# Exploring an antibody interface with dynein light chain

The target, dynein light chain: MADDNKSPPPTAREKLDAQIKSADMTDDMQQEAIEVAQEAMGKFSIEKDIAQHIKRTFDDRKGPTWHCIVGRNFGSYVTHETKHFIYFYLGHCAILLFKTQ

The starting antibody Fv: VH: QVQLLESGAVLARPGTSVKISCKASGFSKYYRGVHWVKQRPGQGLEWIGGNRQYDGKLMYDPKFQGRVTITADTSTSTVFMELSSLRSEDTAVYYCARGTTVLLAYWGQGTLVTVSS VL: DIQMTQSPSSLSASVGDRVTITCKASQDVSDRLSWYQQKPEKAPKSLIYYADILDDGVPSRFSGSGSGTDYTLTISSLQPEDFATYYCLQGRSYPLTFGGGTKVEIK

Predicted structure:
Amino acid sequence: MADDNKSPPPTAREKLDAQIKSADMTDDMQQEAIEVAQEAMGKFSIEKDIAQHIKRTFDDRKGPTWHCIVGRNFGSYVTHETKHFIYFYLGHCAILLFKTQ
Amino acid sequence: QVQLLESGAVLARPGTSVKISCKASGFSKYYRGVHWVKQRPGQGLEWIGGNRQYDGKLMYDPKFQGRVTITADTSTSTVFMELSSLRSEDTAVYYCARGTTVLLAYWGQGTLVTVSS
Amino acid sequence: DIQMTQSPSSLSASVGDRVTITCKASQDVSDRLSWYQQKPEKAPKSLIYYADILDDGVPSRFSGSGSGTDYTLTISSLQPEDFATYYCLQGRSYPLTFGGGTKVEIK
């Protein structure tokens, strides 16, 4: 049998699967956070730029003040507005997104 | 797919009021803030007012202060703009749009208002 | 209010030309700037948001750049469908304010 090692077409890219580690957030908002993070990781390679895109998108859509940290290995301890916290992995990136008053 | 449909053209007399509707068909999870934009014949775009997406607060350009009222009927997915004390310089196309302050993502077809003396 | 000064007010260009349009804000708008295309008797269409991010479906010949008070829209190779009027919009402070527009005409 012929072996076809050719990559999928350019428009059929594999999305990174999210693994939610901790959330105090509605299901709809969790899905939005994942989608915005996927978009950010598709547009930016630097963790700071990924975090900026997620934070400012949420500020504009959901109101200030959001905070976002993107990295691989970090500890965190934060106070957040109730129902406005998510911590998830997208590929090898850890993403912390939360809102303060 | 979101589409915005505005009410039909209006011919009005000076000193009267006009109320324009903008009905959304379809739903955007992400771009729901209301914006109204004026364009006089042969002129540029001018923001009139809208609601802030995340808390619904109404914001108006001071140039239209006291003459513009934005309202909504959520049961019909329709937004309205009322412009009172009409003048000849109010002759324009009025667009509704939906979005955040950094992206007016969806636009209505425009409503021509003609104010004749 | 933040005033947006857009230049030029009009230009003539040929298909394939590189076109550059600028907007200058009277105050820092912190990349909260969007660009719109409007064809005659049609509603505006969004092109760019956050100064340099293309909206979905916008051809890659369009690009945005700038920061602070100075922003630029570039069309790298003008196409026949690009003859239109272009507007910037600042979304940093209410009221939102448009630039005066740039009419791009075929030479």

Numbering is sequential along each chain. Antibody residues are marked VH or VL, and all others belong to the target. The structures and binding outcomes are predictions, with no affinity measurements behind them.

The site is mostly helical and rich in charged side chains. VH Tyr30 lies against target Glu32 and Arg61 and hydrogen-bonds to Glu35, VH Tyr31 hydrogen-bonds to Arg61, and VH Tyr54 covers Lys62, Gly63 and Pro64, where a helix runs into a loop. VH Thr100, VL Arg32 and VL Tyr50 converge on Asp60, while VL Ile53 rests on Lys43 and Phe44.

## VH Gln53 to His, Thr100 to Val, Ala105 to Glu; VL Ile53 to Val

Among the residues replaced, VH Thr100 contacts Asp60 and VL Ile53 contacts Lys43 and Phe44. VH Gln53 grazes Arg61, and VH Ala105 has no consistent partner. The mutant ranks far lower than the start and cannot be placed reliably on the target, so no contacts are available to explain why.

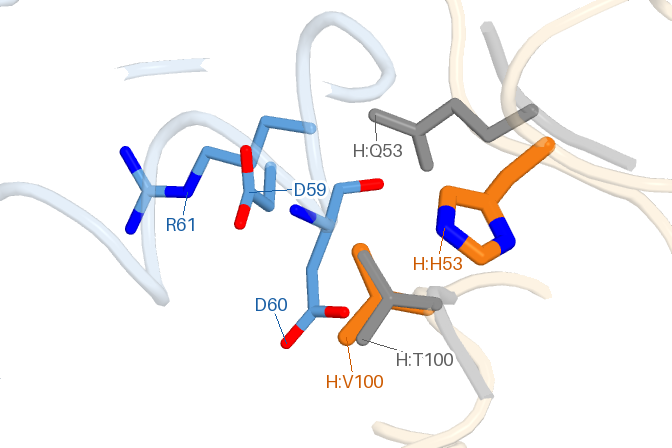
VH Gln53 to His and Thr100 to Val near target Asp60 and Arg61, with old side chains gray, new ones orange and target residues blue. The close-ups each come from a single predicted structure, whose polar contacts are dashed; the text goes by what most predictions agree on, which may be fewer bonds.

## VH Tyr30 to Asp, Thr100 to Asn; VL Arg32 to Tyr, Tyr49 to Leu

VH Tyr30 meets Glu32, Glu35 and Arg61, VH Thr100 and VL Arg32 share Asp60, and framework VL Tyr49 brushes Glu39 and Lys43. Predicted affinity falls steeply, and the binding mode becomes uncertain. Losing a salt bridge and putting a carboxylate beside two glutamates could both contribute.

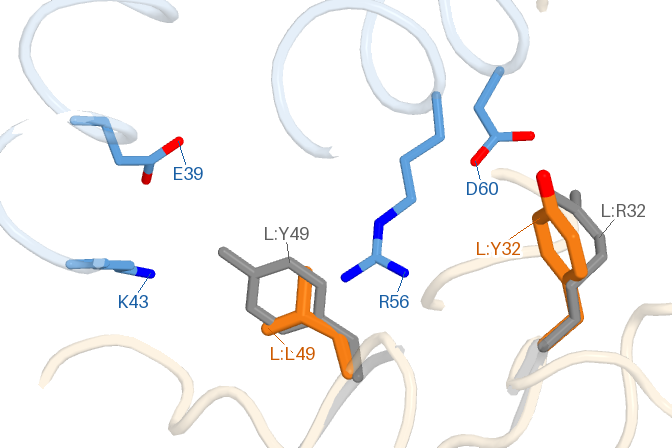
VL Arg32 to Tyr and Tyr49 to Leu, with target Glu39, Lys43, Arg56 and Asp60.

## VH Tyr30 to Phe, Tyr54 to Ile; VL Tyr50 to Gln, Leu54 to Val

VH Tyr30 bonds to Glu35, VH Tyr54 covers Lys62 through Pro64, VL Tyr50 bonds to Asp60 and the Arg56 backbone, and VL Leu54 just reaches Lys43. The combination is predicted to be severely damaging. No dependable complex emerges, perhaps because three interface tyrosines lose a hydroxyl or a whole ring.

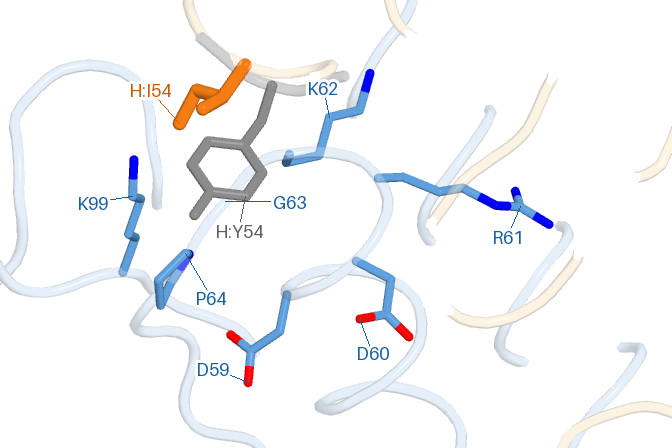
VH Tyr54 to Ile beside target Lys62, Gly63 and Pro64.

## VL Arg32 to Leu

This arginine in CDR-L1 forms a salt bridge with Asp60. Leucine is predicted to impair binding, leaving the Fv's position unresolved. A hydrocarbon side chain cannot pair with a carboxylate, so this single replacement suggests that the bridge helps anchor the antibody.

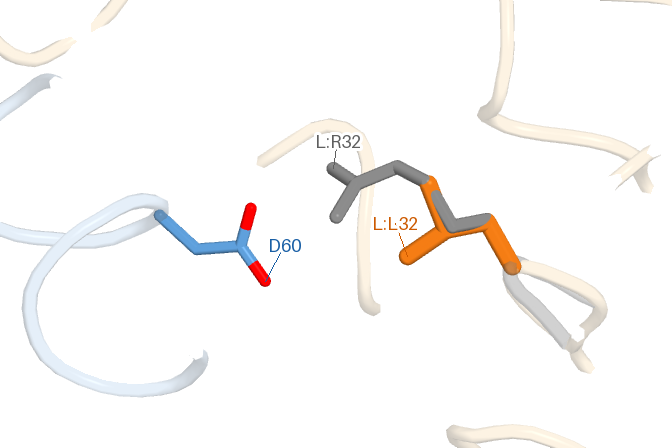
VL Arg32 to Leu beside target Asp60.

## VH Tyr54 to Trp

The tyrosine in CDR-H2 lies across Lys62, Gly63 and Pro64. Tryptophan is predicted to be tolerated, with essentially unchanged rank, and is not carried forward. It covers the same residues, probably because glycine and proline offer a surface that suits either flat ring.

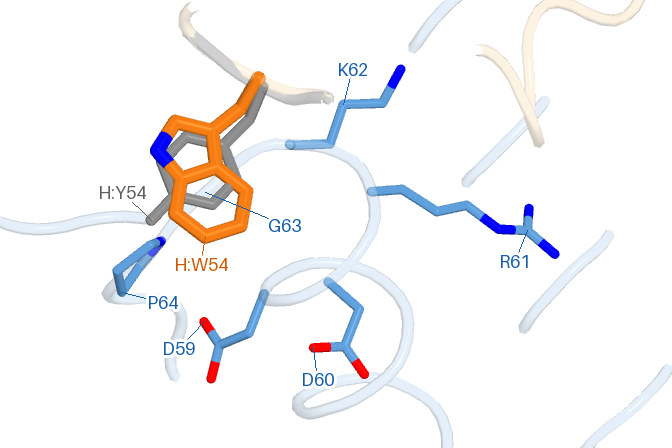
VH Tyr54 to Trp against target Lys62, Gly63 and Pro64.

## VH Tyr30 to Trp, Tyr54 to His, Thr100 to Lys; VL Arg32 to Lys

The two tyrosines occupy the patches around Glu32 and Pro64, while the threonine and arginine contact Asp60. This mutant ranks much lower, with no trustworthy binding geometry. Offering Asp60 positive charge is apparently not enough, although either ring replacement could also be responsible.

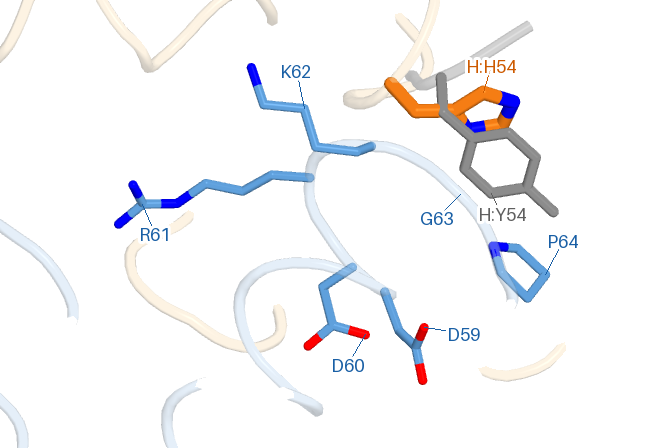
VH Tyr54 to His, with target Asp59 through Pro64.

## VL Ile53 to Val

This CDR-L2 isoleucine touches Lys43 and Phe44. With valine, predicted affinity rises, and the mutant becomes the best design so far.

Valine keeps only the Lys43 contact, but its neighbours gain. VL Tyr49 settles against target His53, the VL Leu54 backbone hydrogen-bonds to Lys43, and VL Asp56 forms a salt bridge with that lysine. Trimming one carbon probably lets the loop sit closer. The first mutant included this replacement too, so its loss likely came from the accompanying changes.

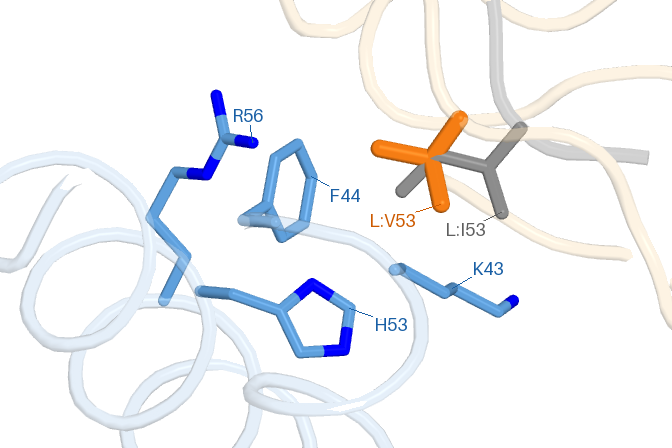
VL Ile53 to Val among target Lys43, Phe44, His53 and Arg56.

## VH Arg32 to Lys, Thr100 to Gly, Leu103 to Thr; VL Val53 to Thr

VH Arg32 skims Arg61, VH Thr100 meets Asp60, VH Leu103 makes no lasting contact, and VL Val53 leans on Lys43. Against the new best design, predicted binding is greatly impaired and the orientation is unclear. Glycine may remove packing and loosen CDR-H3, while threonine adds polarity beside Lys43.

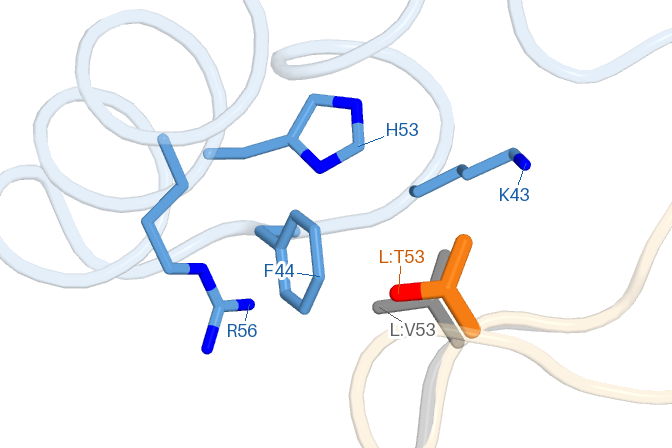
VL Val53 to Thr near target Lys43 and Phe44.

## VH Tyr30 to Asp, Thr100 to Ile, Thr101 to Val; VL Val53 to Thr

VH Tyr30 sits by Glu32 and Glu35, VH Thr100 by Asp60 and VL Val53 by Lys43, while VH Thr101 has no regular partner. A large fall in predicted affinity follows, without a reliable complex. Aspartate may again be repelled by the glutamates, but its effect is not isolated.

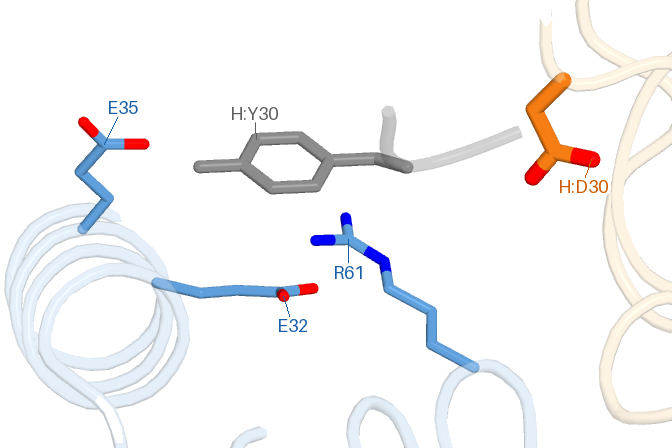
VH Tyr30 to Asp among target Glu32, Glu35 and Arg61.

## VH Tyr54 to Trp, alongside VL Val53

The tyrosine still covers Lys62, Gly63 and Pro64 in the best design so far. Replacing it leaves the ranking about level, so tyrosine stays. The indole reaches the same residues, suggesting that a larger ring alone adds little.

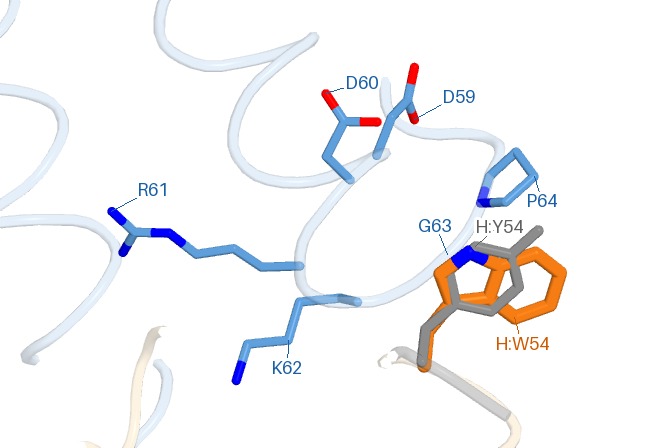
VH Tyr54 to Trp, with target Asp59 through Pro64.

## VH Tyr30 to His, Tyr54 to Trp, Thr101 to Ser; VL Asp52 to Thr

VH Tyr30 bonds to Glu35 and lies against Glu32 and Arg61, and VH Tyr54 covers the Pro64 loop. Neither VH Thr101 nor VL Asp52 consistently touches the target. The set is predicted to be advantageous, and all four replacements are carried forward.

VH His30 keeps the tyrosine's contacts and adds a hydrogen bond to Glu32. VH Trp54 packs as before, and the other two remain out of contact. A compact imidazole that donates hydrogen bonds plausibly suits the acidic patch, though the gain cannot be assigned to histidine alone.

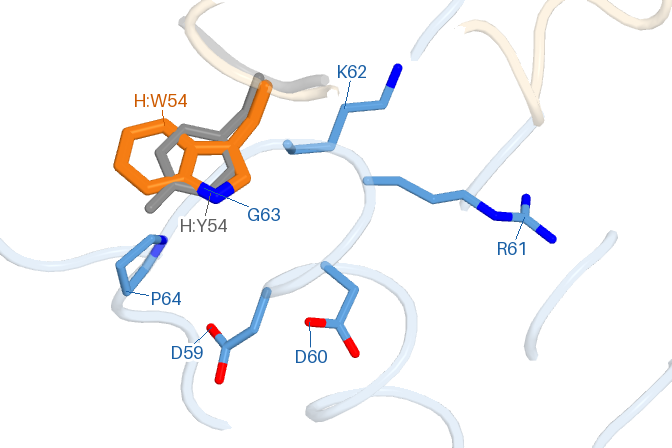
VH Tyr54 to Trp over target Lys62, Gly63 and Pro64.

## VH Trp54 to Phe; VL Arg32 to His, Val53 to Asp, Asp56 to His

VH Trp54 covers the Pro64 loop and VL Arg32 pairs with Asp60. VL Val53 and VL Asp56 both engage Lys43, the latter near the similarly charged Glu39. The mutant ranks far below the best design so far and has no clear placement. Giving up two salt bridges is a plausible cause.

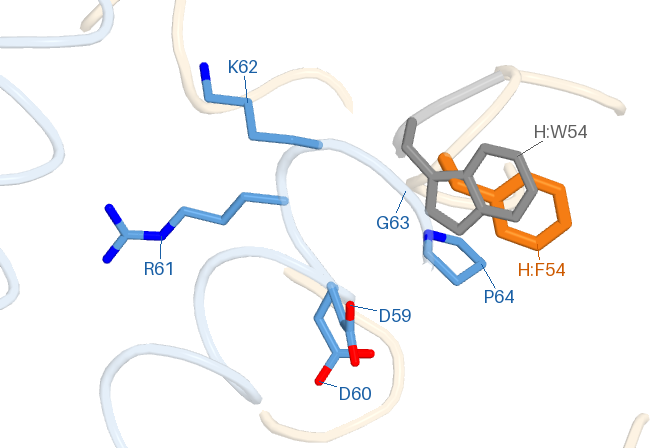
VH Trp54 to Phe beside target Lys62, Gly63 and Pro64.

## VH Tyr31 to Arg; VL Tyr49 to Leu, Val53 to Leu, Leu54 to Ile

VH Tyr31 bonds to Arg61, VL Tyr49 rests on target His53, and VL Val53 and the VL Leu54 backbone hold Lys43. Predicted affinity drops sharply, and the complex is poorly defined. The new arginine may repel Arg61, and the VL changes may disturb the fit around Lys43.

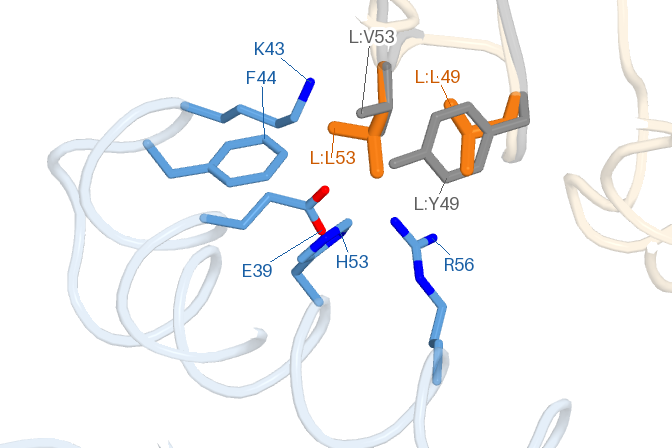
VL Val53 to Leu and Tyr49 to Leu near target Lys43, Phe44 and His53.

## VH Gln53 to Gly, Trp54 to Arg; VL Asp55 to Ser, Asp56 to Leu

VH Gln53 lightly touches Asp60 and Arg61, VH Trp54 covers Lys62 through Pro64, VL Asp55 lacks a stable partner, and VL Asp56 pairs with Lys43. These replacements are predicted to be highly damaging, and no convincing arrangement is found. Arginine may be a poor substitute for a ring so near Arg61 and Lys62.

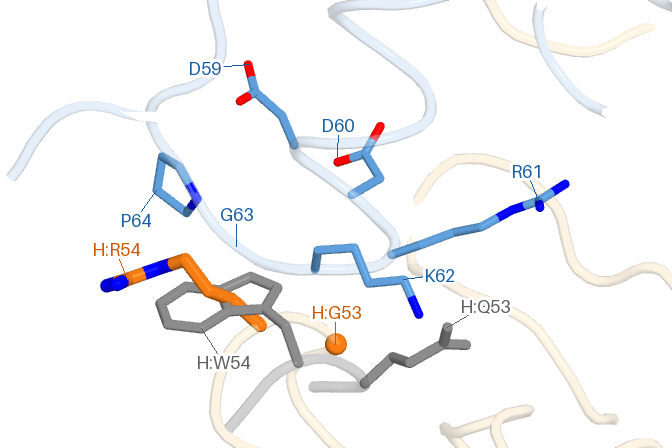
VH Trp54 to Arg and Gln53 to Gly, with target Asp59 through Pro64.

## VL Tyr49 to Asp, Leu54 to Gly

The tyrosine contacts target His53, and the leucine's backbone bonds to Lys43. The pair ranks much lower, with the binding mode in doubt. Aspartate removes the ring, and although glycine can still make a backbone bond, its flexibility may unsettle the loop.

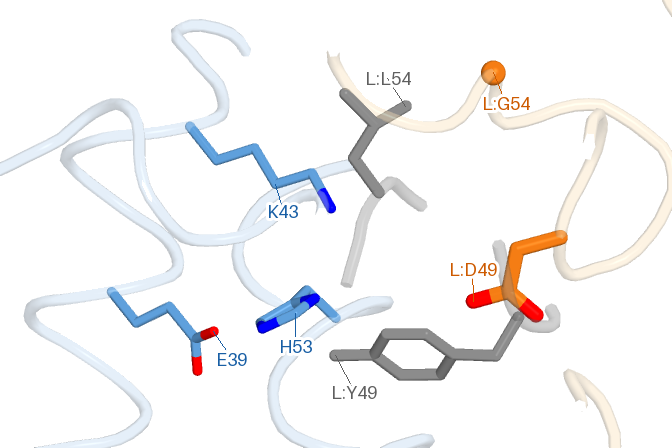
VL Tyr49 to Asp and Leu54 to Gly near target Glu39, Lys43 and His53.

## VL Tyr49 to Lys

Here only the framework tyrosine against target His53 changes. Predicted affinity falls. The lysine ends up near Lys43 and Arg61, and the hydrogen bond from VH Tyr31 to Arg61 disappears. Charge repulsion probably compounds the loss of ring packing.

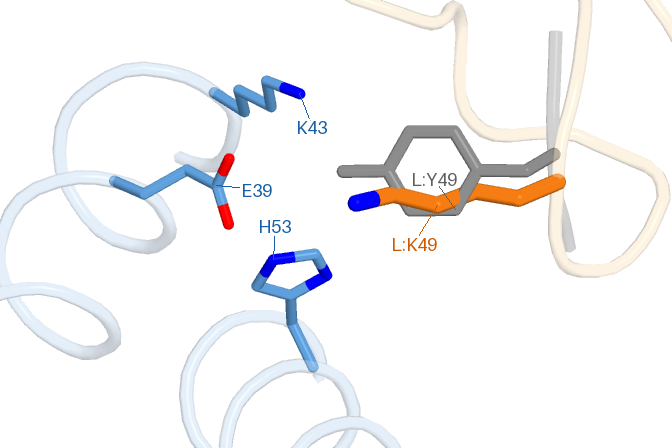
VL Tyr49 to Lys, with target Glu39, Lys43 and His53.

## VH Trp54 to Leu; VL Val53 to Glu

The tryptophan lies on the Pro64 loop and the valine on Lys43. Replacing both is predicted to impair binding severely, leaving no reliable contacts to inspect. Glutamate might seem a natural partner for lysine, but any attraction is apparently outweighed, perhaps by lost packing at either position.

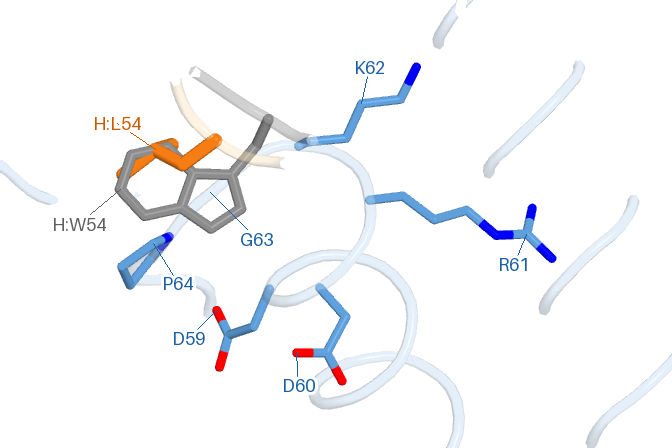
VH Trp54 to Leu beside target Lys62, Gly63 and Pro64.

## VL Asp55 to Ser, Arg92 to Lys

Neither the CDR-L2 aspartate nor the CDR-L3 arginine makes a persistent target contact. The mutant is predicted to improve binding, and both replacements are kept. The new residues have no steady partners either, so direct contacts do not explain the gain.

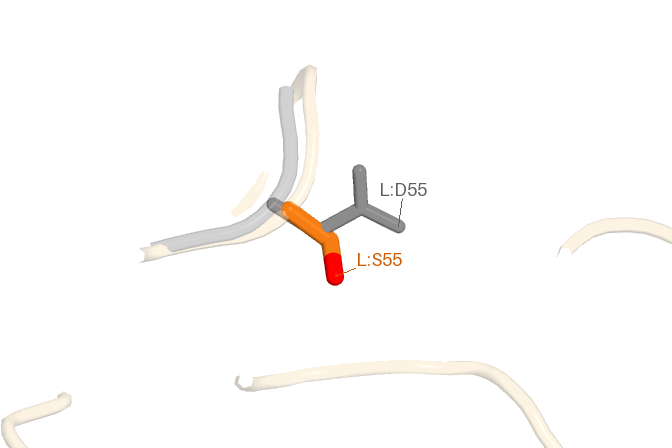
VL Asp55 to Ser, with no target residue close enough to draw.

## The final design and what the target favors

The last mutant is the best overall: VH: QVQLLESGAVLARPGTSVKISCKASGFSKHYRGVHWVKQRPGQGLEWIGGNRQWDGKLMYDPKFQGRVTITADTSTSTVFMELSSLRSEDTAVYYCARGTSVLLAYWGQGTLVTVSS VL: DIQMTQSPSSLSASVGDRVTITCKASQDVSDRLSWYQQKPEKAPKSLIYYATVLSDGVPSRFSGSGSGTDYTLTISSLQPEDFATYYCLQGKSYPLTFGGGTKVEIK

It ranks far higher than the start and has a confidently predicted interface. It carries His30, Trp54 and Ser101 in VH, and Thr52, Val53, Ser55 and Lys92 in VL. In this model VH His30 also hydrogen-bonds to Arg61, while VL Asp56 no longer shows its salt bridge. Like charges lie close between VL Asp56 and target Glu39, and between VH Arg32 and target Lys62.

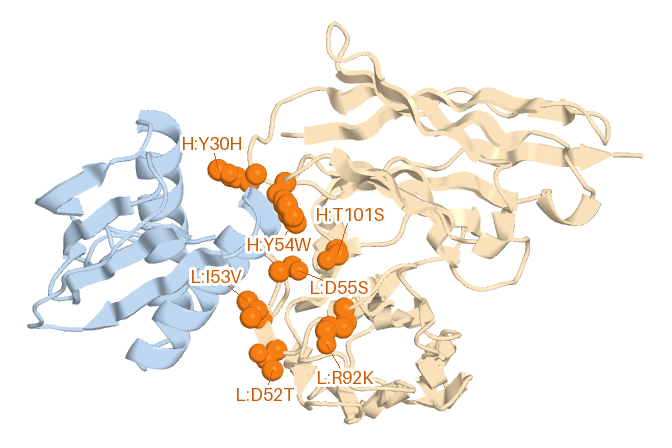
The final complex, with the target pale blue, the binder pale orange and side chains that differ from the start as orange spheres.

The predictions favor surrounding Asp60 with a salt bridge from VL Arg32, a hydrogen bond from VL Tyr50 and packing from VH Thr100, though only the arginine is tested alone. They favor hydrogen-bonding rings, VH His30 and VH Tyr31, for the patch formed by Glu32, Glu35 and Arg61, and either tyrosine or tryptophan at VH position 54 over the Pro64 loop. Around target Lys43 and His53, they favor the small hydrophobic VL Val53, the backbone bond from VL Leu54 and the aromatic VL Tyr49.

The clearest things to avoid are leucine in place of VL Arg32 and lysine in place of VL Tyr49. Less certainly, the predictions argue against acids at VH position 30 or VL position 53, and against nonaromatic residues at VH position 54. Replacing several contact residues at once usually ranks far lower, whereas the predicted gains come from changes that keep the main anchors intact.